Designing a minibinder for a Synchytrium Hop2 homolog

The target is the homologous-pairing protein 2 (Hop2) homolog from Synchytrium, or possibly one domain of it. Its binding site is mostly helical, with aromatic and aliphatic side chains set among charged ones.

Target sequence: MPPKGKNGEANTIIEYLRRTNRPYSALDVFNNLKQEKEIQALVNEDSYNRPLLAKNNVQKVLTTLVEEGKISGKQYGKQFVYVCRQDEFETPSAEEMEEMDANIEKIKETILAIKEENKTLTAELASLNNSMTDDQIRERLKVLAVENGKAGERLKLLKNGAKLVNDDDRRKIDQDFDMYRKYWQVRRRMFREAWGTVTENLPDKPAELMEKLGIETDEMHGMDFNRDWTADL

The starting design is a 74-residue minibinder with four helices: MITIEEAVEEFEEEDPELQEMFDEYMSRLKELLKNGADYSSPDTEELIKDLLSLFSLSYLFFLYFFRRFYKRYR

Backbone model:
Amino acid sequence: MPPKGKNGEANTIIEYLRRTNRPYSALDVFNNLKQEKEIQALVNEDSYNRPLLAKNNVQKVLTTLVEEGKISGKQYGKQFVYVCRQDEFETPSAEEMEEMDANIEKIKETILAIKEENKTLTAELASLNNSMTDDQIRERLKVLAVENGKAGERLKLLKNGAKLVNDDDRRKIDQDFDMYRKYWQVRRRMFREAWGTVTENLPDKPAELMEKLGIETDEMHGMDFNRDWTADL
Amino acid sequence: MITIEEAVEEFEEEDPELQEMFDEYMSRLKELLKNGADYSSPDTEELIKDLLSLFSLSYLFFLYFFRRFYKRYR
């Protein structure tokens, strides 16, 4: 039965560091011991389970062990790493010490990169809890396409009923002109805003991206919104 | 004829649901591009294409209306 008291936790951490003889952050020690205990529970089918060490408890034990001189700890920037006492081994050659220092720096860089990635992933998870997924965005785009189709439905009604002979019909056709121009104007503005956002920090020419995506503009079809469409009547 | 600025202001006040949906989609687009500006990602390219394609042909209804009805009967 493994001891679970404060001394038992300390011995578990000391034995792990001796067994691996590699520098680890407090988080790494916590995660690796957690994973080992989960694997051991699956294999051994012991009659009882002990709680996993809490992350803060692992850090406290590591700090205490460094203060007691039972393990070595060293700070690399904002990251603290812990390793078994190296004076229990023969002194490495100068070449071995340089390699150990290089490995420590590489591990520190890896730990920082993983920490940044975890920070980014945590922010993404929080965003997903409060925001739409890509699939939800695509469904909302379908709803917007339905709104665009409403103008087409009104146009079909005009086609089917069009004999425009009086002042009331003329007022309605002027209203429909303003309505269709308004819908074009708003959606043209939305296109320009979205395209501006996509191309804001694009390193290459925007026209190449537009061609790759197969996006067509009003200008490609000779449709000038600002043209006086009534001038040639 | 209403100016571009007047039409935009009137539309936003009269159809806030459309404007809110657009603002929400733009916020998600900005977040996607901020976290990884990999324009070659298939998921990113598809979202950009879908969003931009939705608005790129909006003139068709105006043009059809103008040619078939307004120009003819006005």
């Amino acid at each position: 039965m493994p001891p679970k008291g404060k001394n038992g936790e300390a011995n578990t951490i000391i034995e792990y560091l001796r067994r691996t003889n590699r520098p680890y952050s407090a988080l790494d020690v916590f995660n690796n011991l957690k994973q080992e205990k989960e694997i051991q529970a699956l294999v051994n089918e012991d009659s009882y389970n002990r709680p996993l060490l809490a992350k803060n408890n692992v850090q406290k034990v590591l700090t205490t062990l460094v203060e007691e001189g039972k393990i070595s700890g060293k700070q690399y920037g904002k990251q603290f790493v812990y390793v078994c006492r190296q004076d229990e081994f023969e002194t490495p050659s100068a070449e071995e010490m340089e390699e150990m220092d290089a490995n420590i720096e590489k591990i520190k860089e890896t730990i920082l990169a993983i920490k940044e990635e975890n920070k980014t992933l945590t922010a993404e998870l929080a965003s997903l809890n409060n925001s739409m997924t890509d699939d939800q965005i695509r469904e909302r785009l379908k709803v917007l396409a339905v709104e665009n189709g409403k103008a087409g439905e009104r146009l079909k009604l005009l086609k089917n009923g069009a004999k425009l002979v009086n002042d009331d019909d003329r007022r309605k056709i002027d209203q429909d002109f303003d309505m269709y121009r308004k819908y074009w104007q708003v959606r043209r503005r939305m296109f320009r805003e979205a395209w501006g956002t996509v191309t804001e920090n694009l390193p290459d020419k925007p026209a190449e991206l537009m061609e790759k995506l197969g996006i067509e503009t009003d200008e490609m079809h000779g449709m000038d919104f600002n043209r006086d469409w009534t001038a040639d009547l | 004829m209403i100016t571009i600025e007047e039409a935009v202001e009137e539309f936003e006040e009269e159809d806030p649901e459309l404007q809110e949906m657009f603002d929400e989609y733009m916020s998600r687009l900005k977040e996607l591009l901020k976290n990884g500006a990999d324009y070659s990602s298939p998921d990113t390219e598809e979202l950009i294409k879908d969003l931009l394609s939705l608005f790129s042909l909006s003139y068709l209804f105006f043009l059809y209306f103008f040619r078939r009805f307004y120009k003819r009967y006005r």

All structures and changes in binding described here are predicted, not measured. Each round makes substitutions in the template, meaning the best design so far.

Round 1. Under M26A+F65V, predicted affinity falls sharply. In the template, M26 on helix 2 rests against target E193, A194 and T197, while F65 on helix 4 nestles among target residues including L158, F177 and Y180. The variant cannot be placed reliably. Smaller side chains probably leave these surfaces underfilled, though either substitution could be responsible.

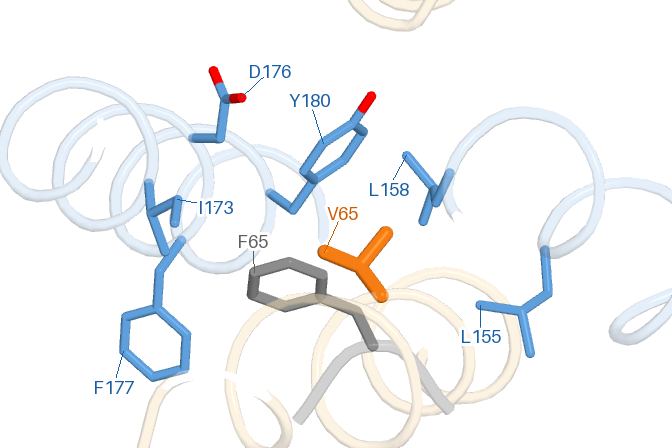
F65V, with the old side chain in gray, the new one in orange, and target residues including L158, F177 and Y180 in blue. Here and below, any dashes link polar atoms that lie close in one sampled model; the discussion ignores those that don't recur across predictions.

Round 2. The Y59T+F62Y variant shows much poorer computed binding. Template Y59 hydrogen-bonds to target H221, and F62 sits among the target aromatics F177, Y180, W184 and W229. An added hydroxyl may be costly to bury there, but no dependable pose emerges to check that idea.

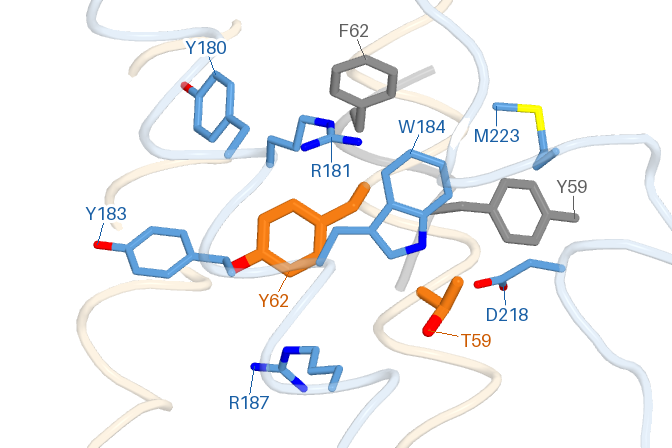
Y59T+F62Y near target Y180, W184, D218 and M223.

Round 3. Y25N+Y73M in the binder is expected to leave affinity roughly intact. N25 gives up the tyrosine's contacts with target I137 and L141, while M73 trades target L164 for V165, D169 and I173 as the binder shifts. Neither ring seems essential, but without a gain the template stays.

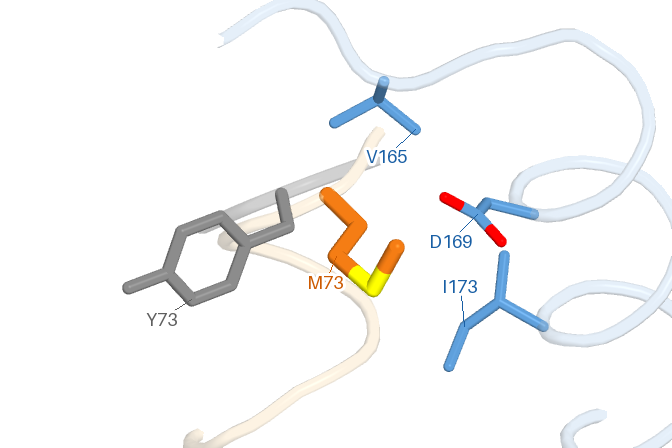
Y73M beside target V165, D169 and I173.

Round 4. Under L51W+F62M, modelled affinity drops steeply. The binder moves, and W51 loses the leucine's contact with target A194. M62 keeps target F177 and W184 but lets go of Y180, R181 and W229. Together with round 2, this suggests the aromatic cluster prefers phenylalanine's flat, nonpolar ring, although neither round isolates it.

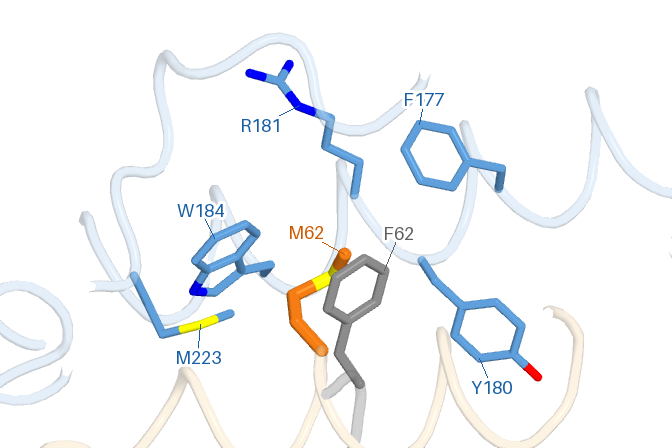
F62M among target F177, Y180, R181 and W184.

Round 5. The F55E+S58I variant shows far weaker predicted binding. Template F55 lies against target R187, M190 and F191, and S58 also meets R187. The variant has no trustworthy pose. A carboxylate may suit this largely greasy patch poorly, or the branched isoleucine may crowd the binder's loop.

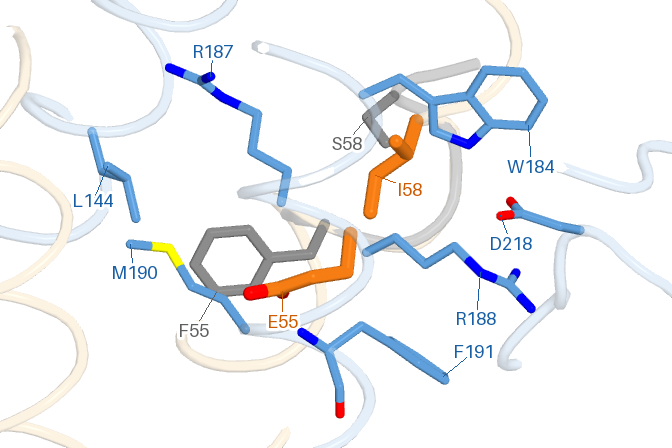
F55E+S58I near target R187, M190 and F191.

Round 6. L63I+K71I is expected to leave affinity about where it is. Despite a shifted pose, I63 touches target M223 and W229 just as leucine does, and position 71 only grazes target L233 either way. Similar hydrophobic bulk apparently serves at position 63. The template is unchanged.

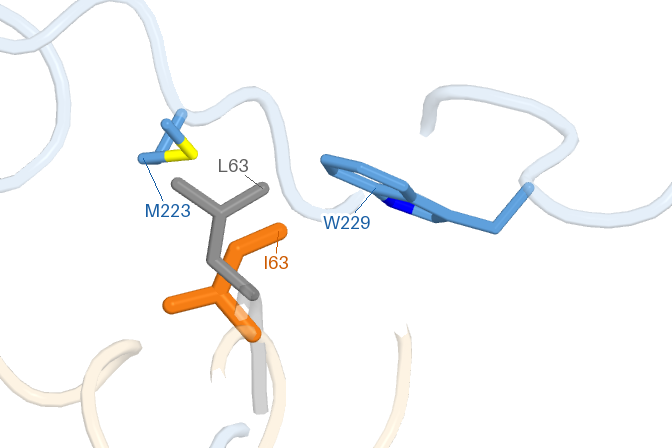
L63I beside target M223 and W229.

Round 7. Under Y39I+Y59K, computed affinity moves downward. I39 still touches target V198 but lacks the hydroxyl that bonds to its backbone. K59 exchanges a hydrogen bond to target H221 for a salt bridge with D218. The new charge pair may not repay these losses, especially as binder L52 slips away from target A194 and W195.

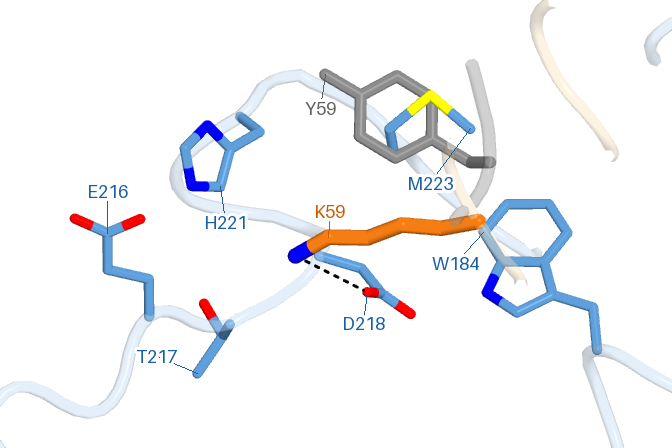
Y59K with target W184, D218 and H221.

Round 8. The M21F+L33F variant shows essentially unchanged predicted binding. Position 21 loses its contact with target R140, while F33 settles against target T197, V198 and N201, a surface the leucine hardly reaches. Gain and loss may cancel, and the starting design remains the template.

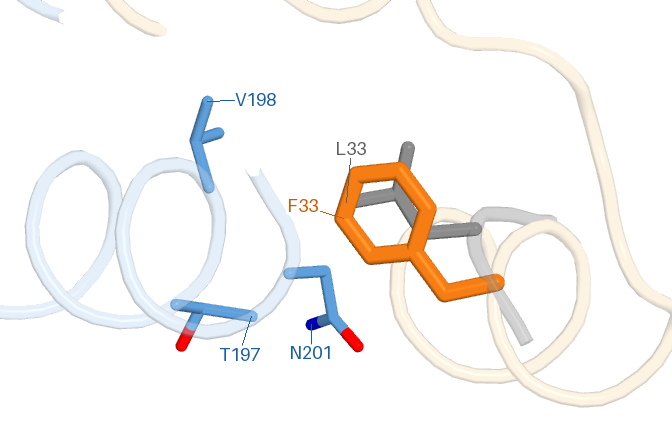
L33F beside target T197, V198 and N201.

Round 9. S58A+Y59G in the binder is expected to raise affinity for the target. The tyrosine's contacts with target W184, H221 and M223 disappear, but the backbones of A58 and G59 both hydrogen-bond to target D218. A58 keeps target R187 and adds R188, while binder L57 takes over H221 and M223. Small side chains plausibly let the main chain approach more closely. This variant becomes the template.

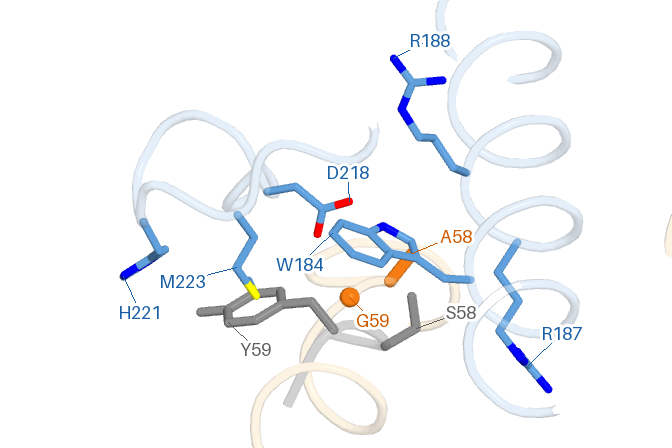
S58A+Y59G with target R187, R188, D218 and H221.

Round 10. Under F55L+L60V, predicted affinity declines sharply. L55 retains target R187, M190 and F191 but no longer reaches L144, and position 60 only brushes target M223 before and after. As in round 5, losing the F55 ring may matter, though these modest contact changes hardly explain so large a drop.

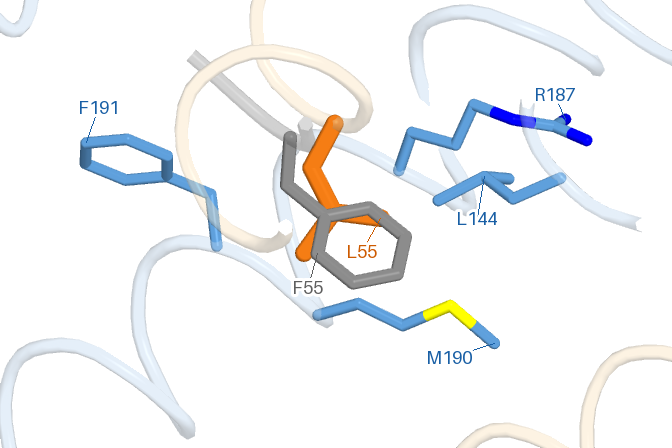
F55L among target L144, R187, M190 and F191.

Round 11. The M21E+R74K variant shows poorer modelled binding. E21 loses the methionine's contact with target R140, forming no steady salt bridge despite its opposite charge. K74 escapes the like charge of target R170 but gives up a salt bridge with D174 and rests on L233 instead. Keeping the charge does not guarantee keeping the partner.

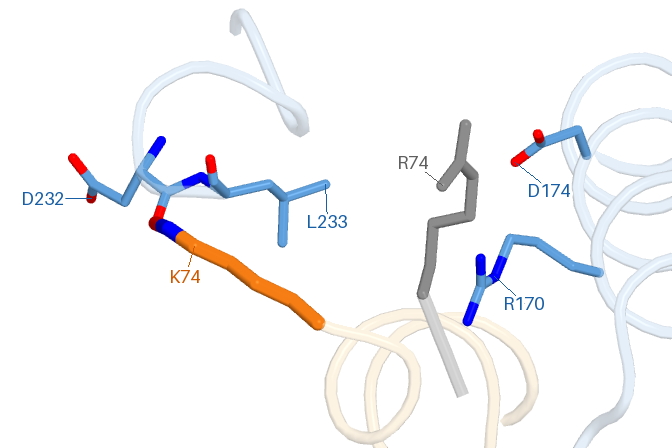
R74K with target R170, D174 and L233.

Round 12. E12I+Q19F is expected to make little difference to affinity. Template E12 and Q19 hold target R189 through a salt bridge and a hydrogen bond, respectively. Both links vanish as the pose shifts: I12 finds no steady partner, and F19 leans on target M190. Nonpolar packing may offset the polar losses. The pair is not kept.

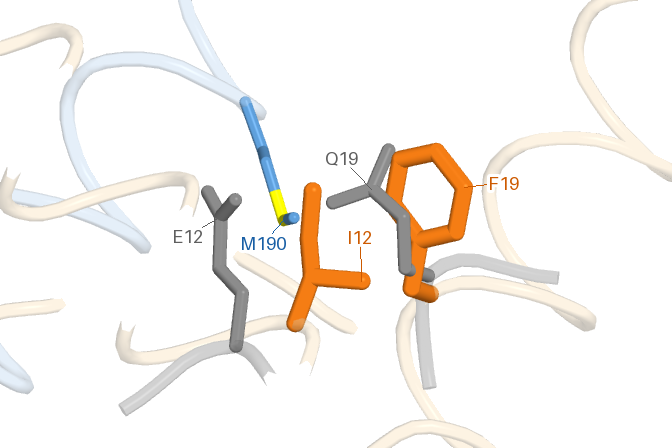
E12I+Q19F with target M190.

Round 13. Under Q19F+D23F, computed affinity moves upward. F19 again gives up target R189, this time covering V186 as well as M190, and the shifted binder brings I4 against R189. Position 23 has no steady target contact as either residue, so any contribution from it is probably indirect. Both substitutions join S58A+Y59G in the template.

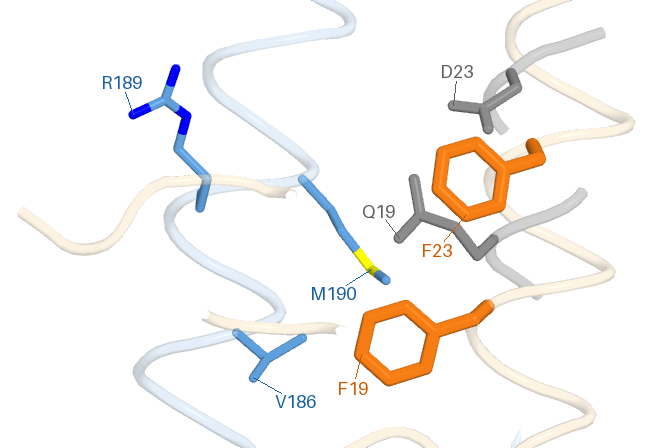
Q19F+D23F with target V186, R189 and M190.

Round 14. The A7Y+L57Y variant shows much weaker predicted binding. Template A7 sits against target V186. L57 fits among target M132, H221 and M223, with its backbone hydrogen-bonded to R187 and E216. Tyrosine may be too bulky at either position, but the variant's placement is too uncertain to tell.

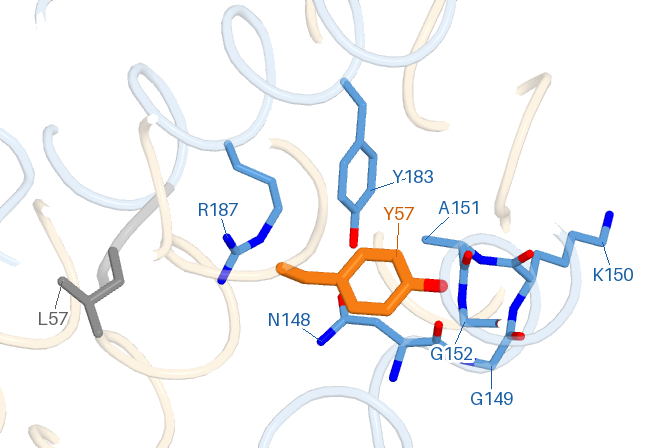
L57Y with target N148, A151, Y183 and R187.

Round 15. D15A+F19L is expected to lower affinity greatly. A15 loses the aspartate's contact with target K150, while L19 leaves target V186 and scarcely reaches M190. The pose shifts, and binder E10 loses its salt bridge with target K182. This fits a role for the F19 ring, although D15A may share the blame.

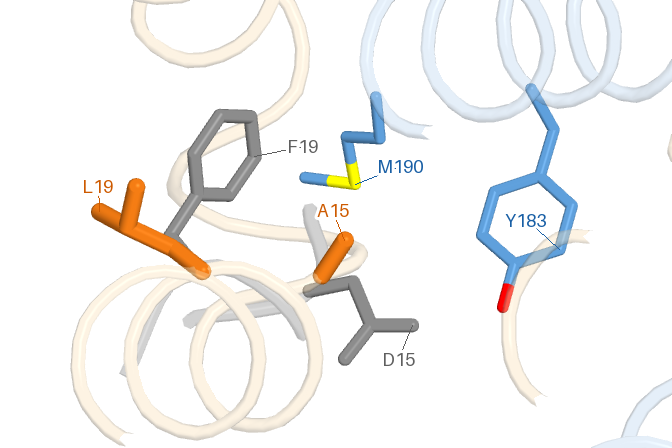
D15A+F19L with target Y183 and M190.

Round 16. Under L63K+F66Y, modelled affinity falls steeply. K63 and Y66 gain hydrogen bonds to the target backbone at H221 and W229, respectively. However, the binder shifts, position 63 loses target I137 and W229, and position 66 loses target F177. The new bonds probably cannot pay for lost packing and for stripping water from polar groups.

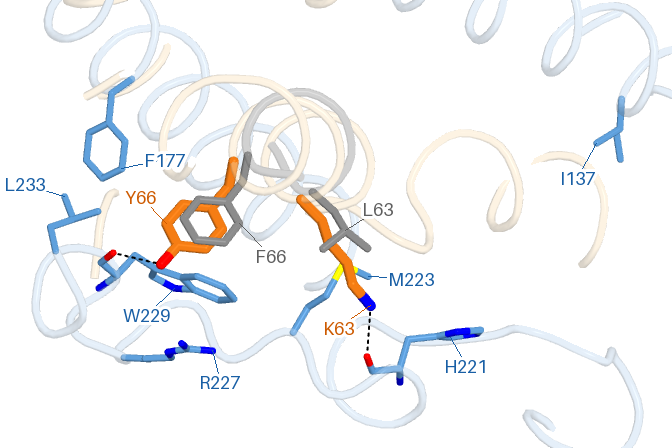
L63K+F66Y with target I137, F177, H221 and W229.

The best design overall comes from round 13. It carries Q19F+D23F+S58A+Y59G, has a confidently modelled interface, and is predicted to bind far better than the start.

Final sequence: MITIEEAVEEFEEEDPELFEMFFEYMSRLKELLKNGADYSSPDTEELIKDLLSLFSLAGLFFLYFFRRFYKRYR

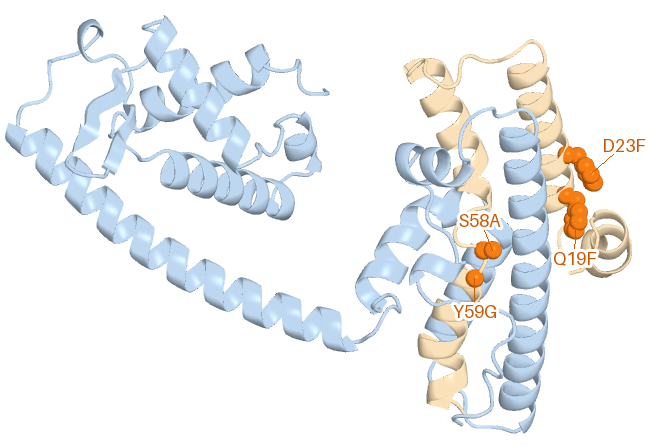
The final complex, with the target in pale blue, the binder in pale orange, and side chains that differ from the start as orange spheres.

What does this target want from a binder? Because substitutions come in pairs, each position's role is an inference. The predictions favor a hydrophobic face on helix 4: phenylalanines at 62, 65 and 66 around target F177 and its neighbors, and leucine or isoleucine at 63. They also favor phenylalanines at binder positions 19 and 55, against the target patch formed by V186, M190 and F191.

At the entry to helix 4, they favor L57 followed by small residues whose backbone can reach target D218. Binder Y39 and R74 look worth keeping for their polar links to target V198 and D174, while binder positions 25, 33, 71 and 73 appear more forgiving. The predictions argue against shrinking the central phenylalanines, adding bulk at binder positions 57 and 58, or putting charges and hydroxyls into the nonpolar patches, even when they bring a new hydrogen bond.